Designing an antibody Fv against the BRCT domain of Chlamydia felis DNA ligase

The target is the BRCT domain of DNA ligase from Chlamydia felis: RASASCQGKTFVITGSLEKMTRSEAEASIRNCGGKVGSSVSKSINYLVVGKDPGSKLKKAQELQIPILNESDLLKILYPN

The starting Fv, with heavy (HC) and light (LC) chains each numbered sequentially: VH: QVQLQESGAEVMKPGASVKISCKATGYTFTDYVIEWMKQRPGGGLEYIGEIFPRNGGTYYNEKFKGKATFTADTSSNTAYMQLSSLTSEDSAVYYCARGLPLIDYWGQGTTLTVSS VL: DIELTQSPATLSVTPGDSVSLSCRASQSVLLFLHWYQQKSHEPPRLLIKYTVMKASGIPSRFSGSGSGTDFTLSINSVETEDFGMYFCGQNEKLPYTFGGGTKLEIK

Folding the sequences together gives this model.
């Protein structure tokens, strides 16, 4: 069952997360009805930023893409 | 036109409870968190906690557990904070604000005065 | 909890001066440090988000810089409307925290 929290939303992840591996985060996003992208563009909804992010962060700032940390992502994925 | 409209100022006696409302307009209420803050005279801001209206999930700063309780009514796009067992230490301005991914738009504040 | 320490506590200036306000975090908040302005009897207003990005409608004289634990809000050529309180706030880790504030006042 897709969650309304992720339905129709595309996420891109950069950097290292603390609580989840990248694969775990991507699977969780897909499980709540979201999509995982590979690059930052105006068509994505969120950039999830962990430690030591690469060039995707600068691109997201230039395009004014909303930036989440892992805690923000967890609120969307797991409300408890 | 994001707007958070809080309920009006309250004067309460010690030991009472109060419920502050925060009505959201201009955005999809269930897509964002509602954050609650306290500001006492002298200006410091304290984070009380938050509620995610989509699912009712909450977080409470340990300092305010047992003091504050959050609810949200998605049919009226209104969040509520109840403060219980009021003391003079609860006298402050209380703000609601929109969160996720960050605290961006703030309500006008609700002044609470607790006096005997 | 992540402590945010702002300095100076008070900054007295004449309109036209350029100033820098400091915020230091007790541990890294990555880029998740934001600046708020609060004028007397008003709610806070978001000025700078994610360390460097101006919020909508914020004049170009405001800019942010820093990373990790050390952050700066700069105001080039202070205008009379800029006097008030300035807070930094972090949302990297719960509970979210705010600095104690810097009061920008007319000399």
């Amino acid at each position: 069952r897709a969650s309304a929290s992720c339905q129709g939303k595309t996420f891109v992840i950069t950097g290292s997360l603390e609580k989840m591996t990248r694969s775990e985060a991507e699977a969780s996003i897909r499980n709540c009805g979201g999509k995982v992208g590979s690059s930052v563009s105006k068509s994505i909804n969120y950039l999830v930023v962990g430690k030591d992010p690469g060039s995707k962060l600068k691109k997201a700032q230039e395009l004014q893409i909303p930036i989440l940390n892992e805690s923000d992502l967890l609120k969307i994925l797991y409300p408890n | 036109q994001v707007q958070l409209q809080e309920s009006g100022a309250e004067v309460m006696k010690p030991g009472a409870s109060v419920k502050i409302s925060c009505k959201a307009t201009g955005y999809t209420f269930t897509d964002y968190v509602i954050e609650w803050m306290k500001q006492r005279p002298g200006g410091g801001l304290e984070y009380i906690g938050e509620i995610f209206p989509r699912n009712g999930g909450t977080y409470y700063n340990e300092k305010f557990k047992g003091k504050a309780t959050f609810t949200a009514d998605t049919s009226s796009n209104t969040a509520y904070m109840q403060l219980s067992s009021l003391t003079s230490e609860d006298s402050a301005v209380y703000y609601c604000a929109r969160g996720l991914p960050l605290i961006d738009y703030w309500g006008q504040g609700t002044t609470l005065t607790v006096s005997s | 909890d992540i402590e945010l320490t702002q300095s100076p506590a008070t900054l007295s200036v004449t309109p036209g001066d350029s100033v820098s306000l400091s915020c230091r975090a007790s541990q890294s908040v990555l880029l998740f440090l934001h600046w708020y302005q609060q004028k007397s009897h008003e709610p806070p207003r978001l000025l700078i988000k994610y360390t460097v990005m101006k919020a909508s409608g914020i004049p170009s004289r405001f800019s942010g810089s820093g990373s990790g634990t050390d952050f700066t809000l700069s105001i080039n050529s202070v205008e009379t409307e800029d006097f008030g309180m300035y807070f930094c706030g972090q949302n990297e880790k719960l509970p979210y925290t705010f600095g104690g504030g810097t009061k920008l006042e007319i000399k």

All structures and binding effects described here are predictions, and none has been measured.

1. Checked in silico, HC L100V looks like a major downgrade. The CDR-H3 leucine lies against D72 and I76 on a target helix, whereas valine keeps D72 and loses I76. Valine is still hydrophobic, but it is a carbon shorter and branches close to the backbone, so the likely problem is reach. The starting design remains the incumbent.

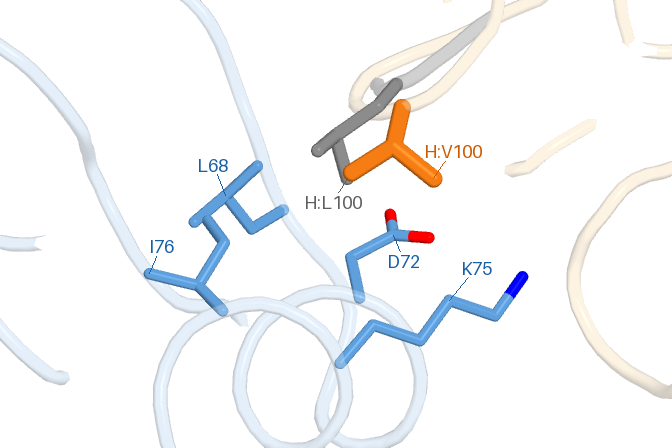
HC L100V beside target L68, D72, K75 and I76, with the old side chain gray, the new one orange and the target residues blue. Each close-up shows one of several predicted models, with close polar atoms joined by dashes; the discussion ignores those that don't recur across predictions.

2. Against the target, the HC R54G variant is predicted to perform better than the incumbent. The CDR-H2 arginine rests on target S5, while glycine only grazes A4 and S5. The gains appear nearby: HC F52 settles onto target S5 and I76, and HC D31 forms a salt bridge with target K9. Removing a bulky, positive side chain probably lets these neighbours seat more closely. The mutation is carried forward.

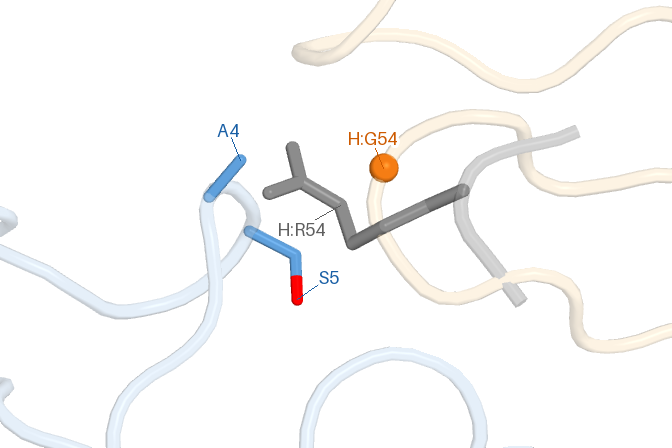
HC R54G with target A4 and S5.

3. Carrying LC F32L, the modelled complex appears less stable than the incumbent. The CDR-L1 phenylalanine spans target I67, L68 and N69, but leucine reaches only I67. The contacts gained in the previous step also disappear, while LC L30 picks up target V49 and P53, and HC D31 makes a backbone hydrogen bond to target S5. Losing the broad ring seems to shift how the whole Fv sits, and phenylalanine stays.

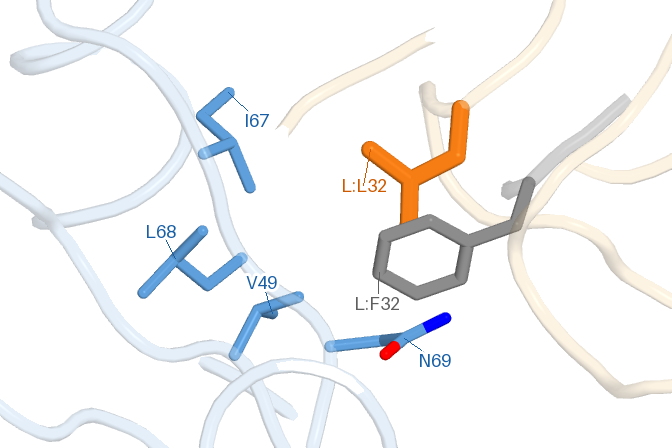
LC F32L with target V49, I67, L68 and N69.

4. For HC D31Q, predicted binding holds steady. The CDR-H1 aspartate's salt bridge to target K9 gives way to a neutral glutamine that leans on A4 and makes a backbone hydrogen bond to S5. LC M53 also gains contact with target Q64. The new interactions may roughly repay the lost charge pair, and the incumbent keeps its aspartate.

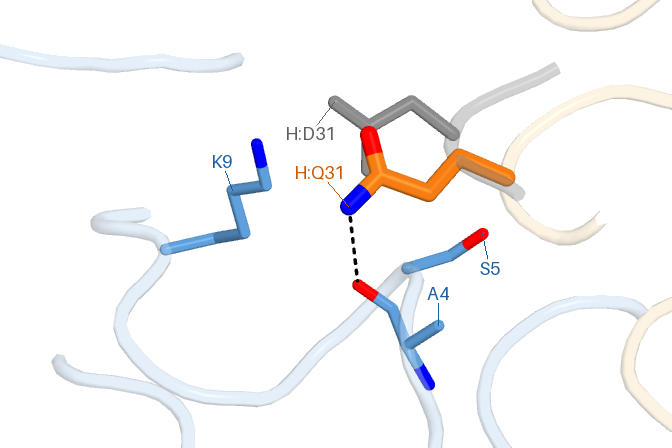
HC D31Q with target A4, S5 and K9.

5. In silico, LC Y50E looks like a major upgrade. The CDR-L2 tyrosine sits against target I67 and hydrogen-bonds to its backbone, yet glutamate hardly reaches I67 or Q61. HC P101 gains packing against target L68, while LC E92 loses its hydrogen bonds to target N69. These contacts do not readily explain so large a gain, and there is no new salt bridge. Perhaps the bulky ring keeps CDR-H3 from settling in. The incumbent now carries HC R54G + LC Y50E.

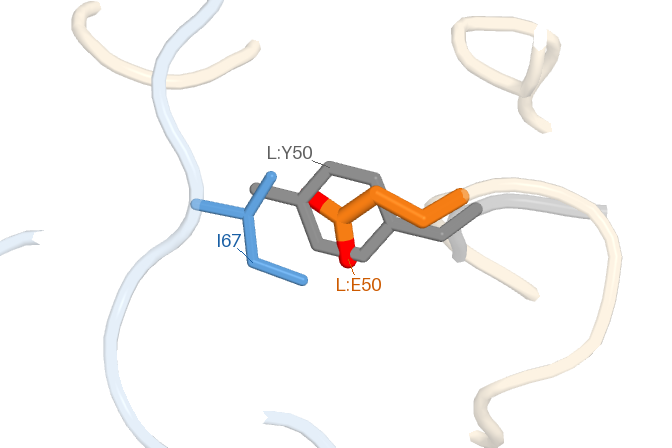
LC Y50E with target I67.

6. The HC L100D variant is predicted to perform far worse against the target than the incumbent. Leucine covers target D72 and I76, but with aspartate the complex cannot be placed reliably, so there are no new contacts to read. A carboxylate here would presumably be costly to bury against I76 and be repelled by D72. Together with the valine result, this suggests that both length and hydrophobicity matter. Leucine stays.

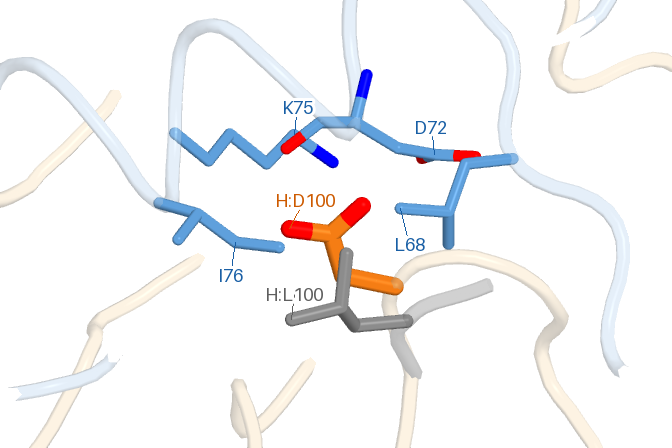
HC L100D laid onto the earlier design's pose, with target L68, D72, K75 and I76.

7. With LC V52L, the modelled complex appears as stable as the incumbent. Valine and leucine at this CDR-L2 position both merely brush target Q61. The site seems too peripheral for one extra carbon to find useful packing, and the mutation is not kept.

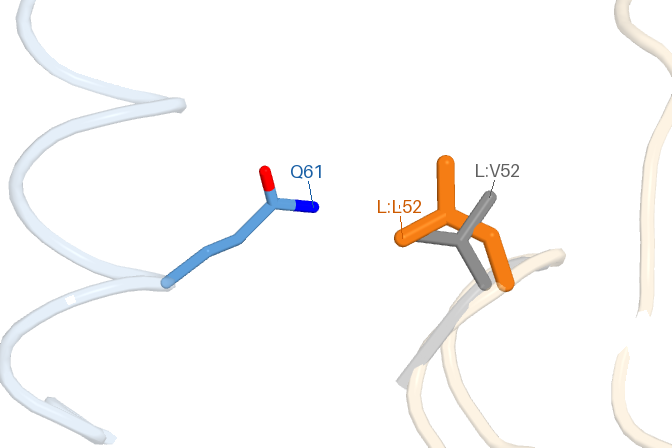
LC V52L with target Q61.

8. For LC F32D, predicted binding is much lower. In the incumbent, the ring covers target V49 as well as I67, L68 and N69, while the aspartate variant yields no trustworthy binding geometry. A small, charged side chain is probably a poor match for this largely hydrophobic patch, since it must shed water and offers little surface in return. The incumbent stands.

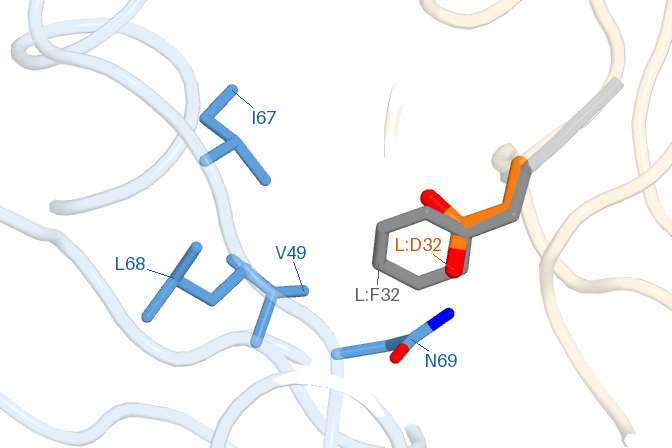
LC F32D laid onto the earlier design's pose, with target V49, I67, L68 and N69.

9. Checked computationally, HC D31N looks like a wash. Asparagine keeps aspartate's shape without its charge, and the salt bridge to target K9 becomes a hydrogen bond. With glutamine also tolerated, the negative charge here appears dispensable. Neither amide improves on it, so aspartate remains.

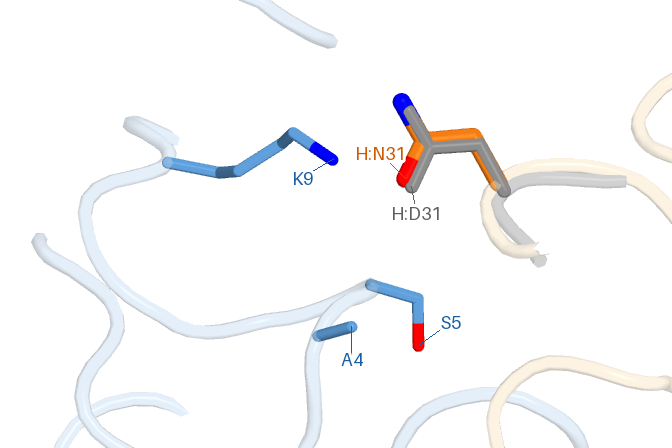
HC D31N with target A4, S5 and K9.

10. Against the target, HC T58N is expected to perform on par with the incumbent. The CDR-H2 threonine makes a backbone hydrogen bond to target N80, which the asparagine only skims. N80 is the last residue of the target sequence and may be mobile, which could explain why the bond is worth so little. Threonine is retained.

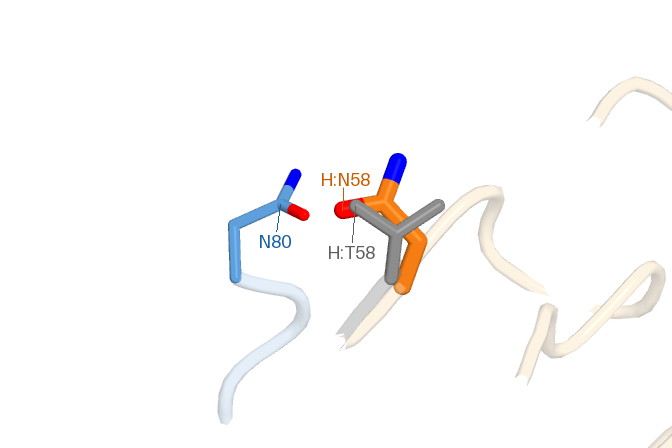
HC T58N with target N80.

11. Carrying LC N91S, the complex is predicted to be about as stable as the incumbent. Both residues make the same backbone hydrogen bond from CDR-L3 to target N69, so the side chain probably matters little to it. LC E92 regains its hydrogen bonds to N69 and HC L100 adds packing against target L68, but these additions bring no clear benefit. The incumbent is unchanged.

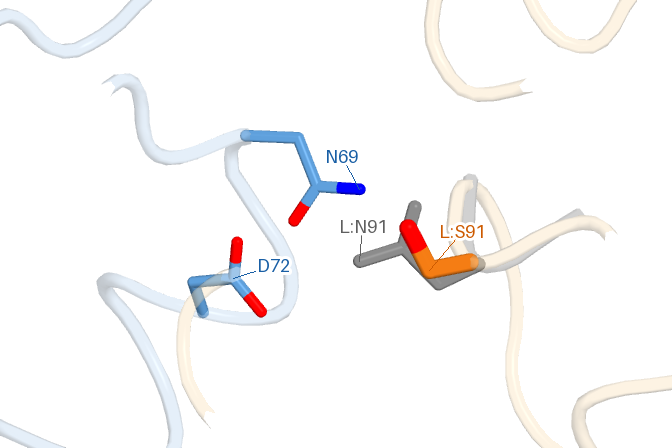
LC N91S with target N69 and D72.

12. For LC F32V, computed binding falls sharply. Valine holds no lasting contact with the target, leaving the V49, I67, L68 and N69 patch without its ring. The losses spread: LC L31 leaves target L57, HC P101 leaves L68, and LC N91 loses its bond to N69. New contacts from HC N55, HC L100 and LC E92 do not compensate. The phenylalanine seems to anchor the surrounding interface, and it stays.

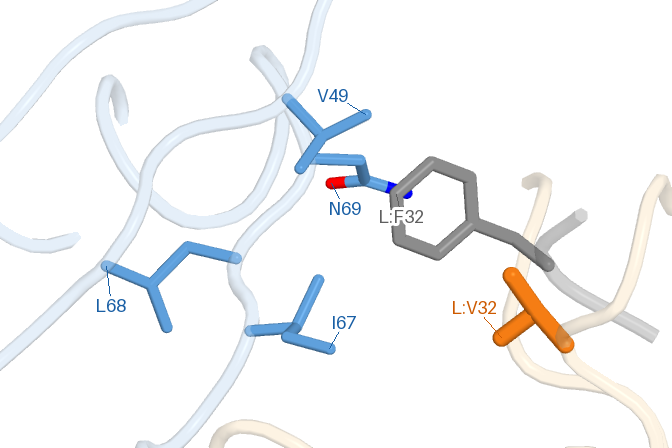
LC F32V with target V49, I67, L68 and N69.

13. In silico, HC T58D comes out about even. Threonine's backbone hydrogen bond to target N80 is lost, and aspartate makes only a glancing contact with P79. As with asparagine, the bond seems expendable, and a negative charge at this edge makes no evident difference. The mutation is set aside.

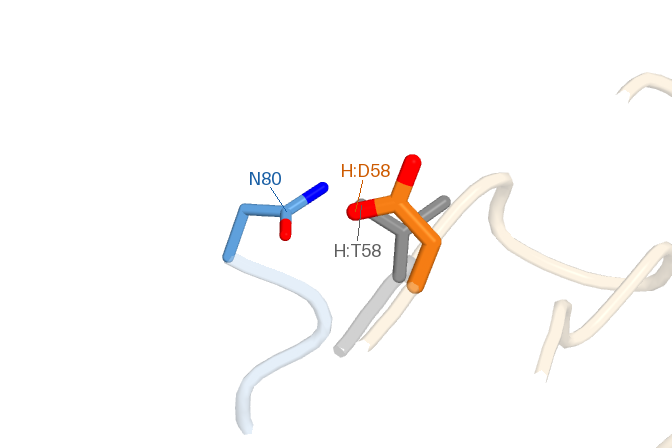
HC T58D with target N80.

14. The LC V52I variant is predicted to perform much like the incumbent. Isoleucine, like valine, scarcely meets target Q61, and a recovered hydrogen bond from LC E92 to target N69 brings no clear advantage. Three aliphatic residues now behave alike here, as one would expect at the rim of an interface. Valine remains.

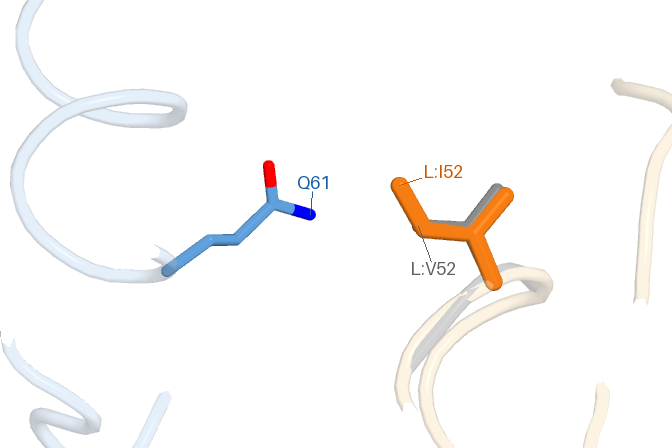
LC V52I with target Q61.

15. With LC F32W, the modelled complex appears as stable as the incumbent. Tryptophan covers the same target residues as phenylalanine, V49, I67, L68 and N69, and LC E50 now rests against I67. Set beside leucine, valine and aspartate, this suggests that the patch needs a broad aromatic face, with no further reward for a larger one. Phenylalanine is kept.

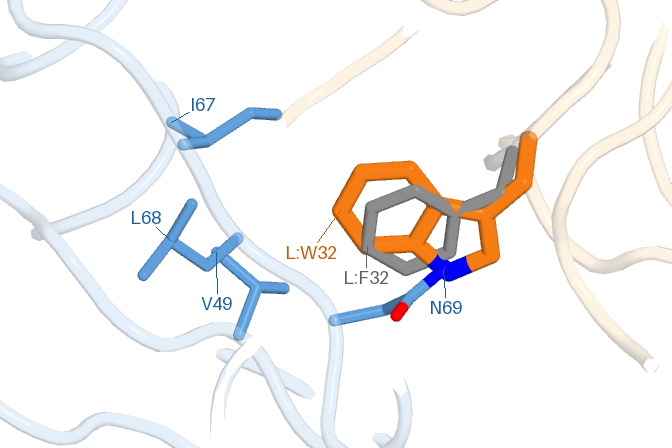
LC F32W with target V49, I67, L68 and N69.

16. For HC N55S, predicted binding is steady. The CDR-H2 asparagine lies against target P79 and hydrogen-bonds to the backbone of K75. The shorter serine keeps only the P79 contact, and HC F52 also slips off target I76. Neither lost interaction seems essential, and the incumbent keeps asparagine.

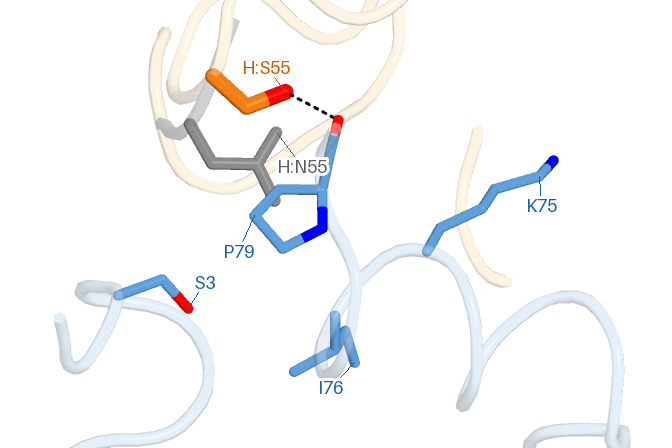
HC N55S with target S3, K75, I76 and P79.

The best design overall is HC R54G + LC Y50E, which has a confidently modelled interface and is predicted to bind far better than the starting Fv: VH: QVQLQESGAEVMKPGASVKISCKATGYTFTDYVIEWMKQRPGGGLEYIGEIFPGNGGTYYNEKFKGKATFTADTSSNTAYMQLSSLTSEDSAVYYCARGLPLIDYWGQGTTLTVSS VL: DIELTQSPATLSVTPGDSVSLSCRASQSVLLFLHWYQQKSHEPPRLLIKETVMKASGIPSRFSGSGSGTDFTLSINSVETEDFGMYFCGQNEKLPYTFGGGTKLEIK

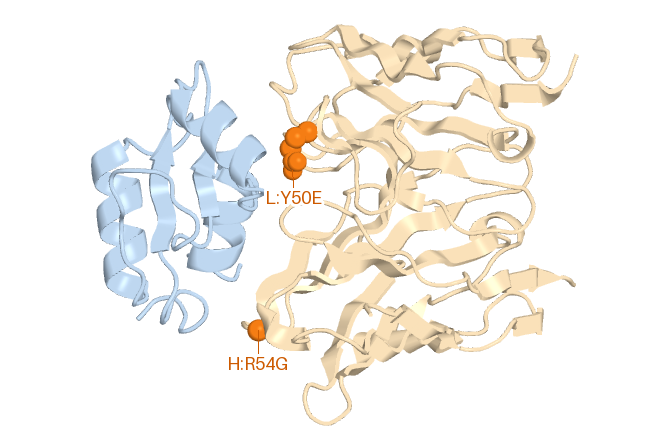
The whole final complex, with the target pale blue, the binder pale orange and the changes from the start, HC R54G + LC Y50E, as orange spheres.

The predictions favor a binder built around two hydrophobic anchors. LC position 32 needs an aromatic ring, phenylalanine or tryptophan, across target V49, I67, L68 and N69. Leucine there is worse, and valine or aspartate far worse. HC position 100 favors leucine against target D72 and I76, apparently because it is both nonpolar and long enough. Shrinking either anchor, or making it acidic, is the thing to avoid.

Beside the anchors, the predictions favor less bulk: glycine over arginine at HC 54, and glutamate over tyrosine at LC 50. Both mutations give up direct contacts while other binder residues gain them, which suggests that room to seat the Fv can be worth more than an individual interaction. Each position has only one tested replacement, so the roles of size, charge and flexibility remain unseparated.

The final model also has HC E50 in a salt bridge with target K75, LC Y96 hydrogen-bonded to the same lysine, and LC K93 paired with target E18, though no step tests their importance. HC 31, 55 and 58 accept the polar replacements tried, as does LC 91, and LC 52 accepts other aliphatic residues, all without predicted gain. Those positions offer latitude, provided the aromatic at LC 32 and the leucine at HC 100 stay seated on the target.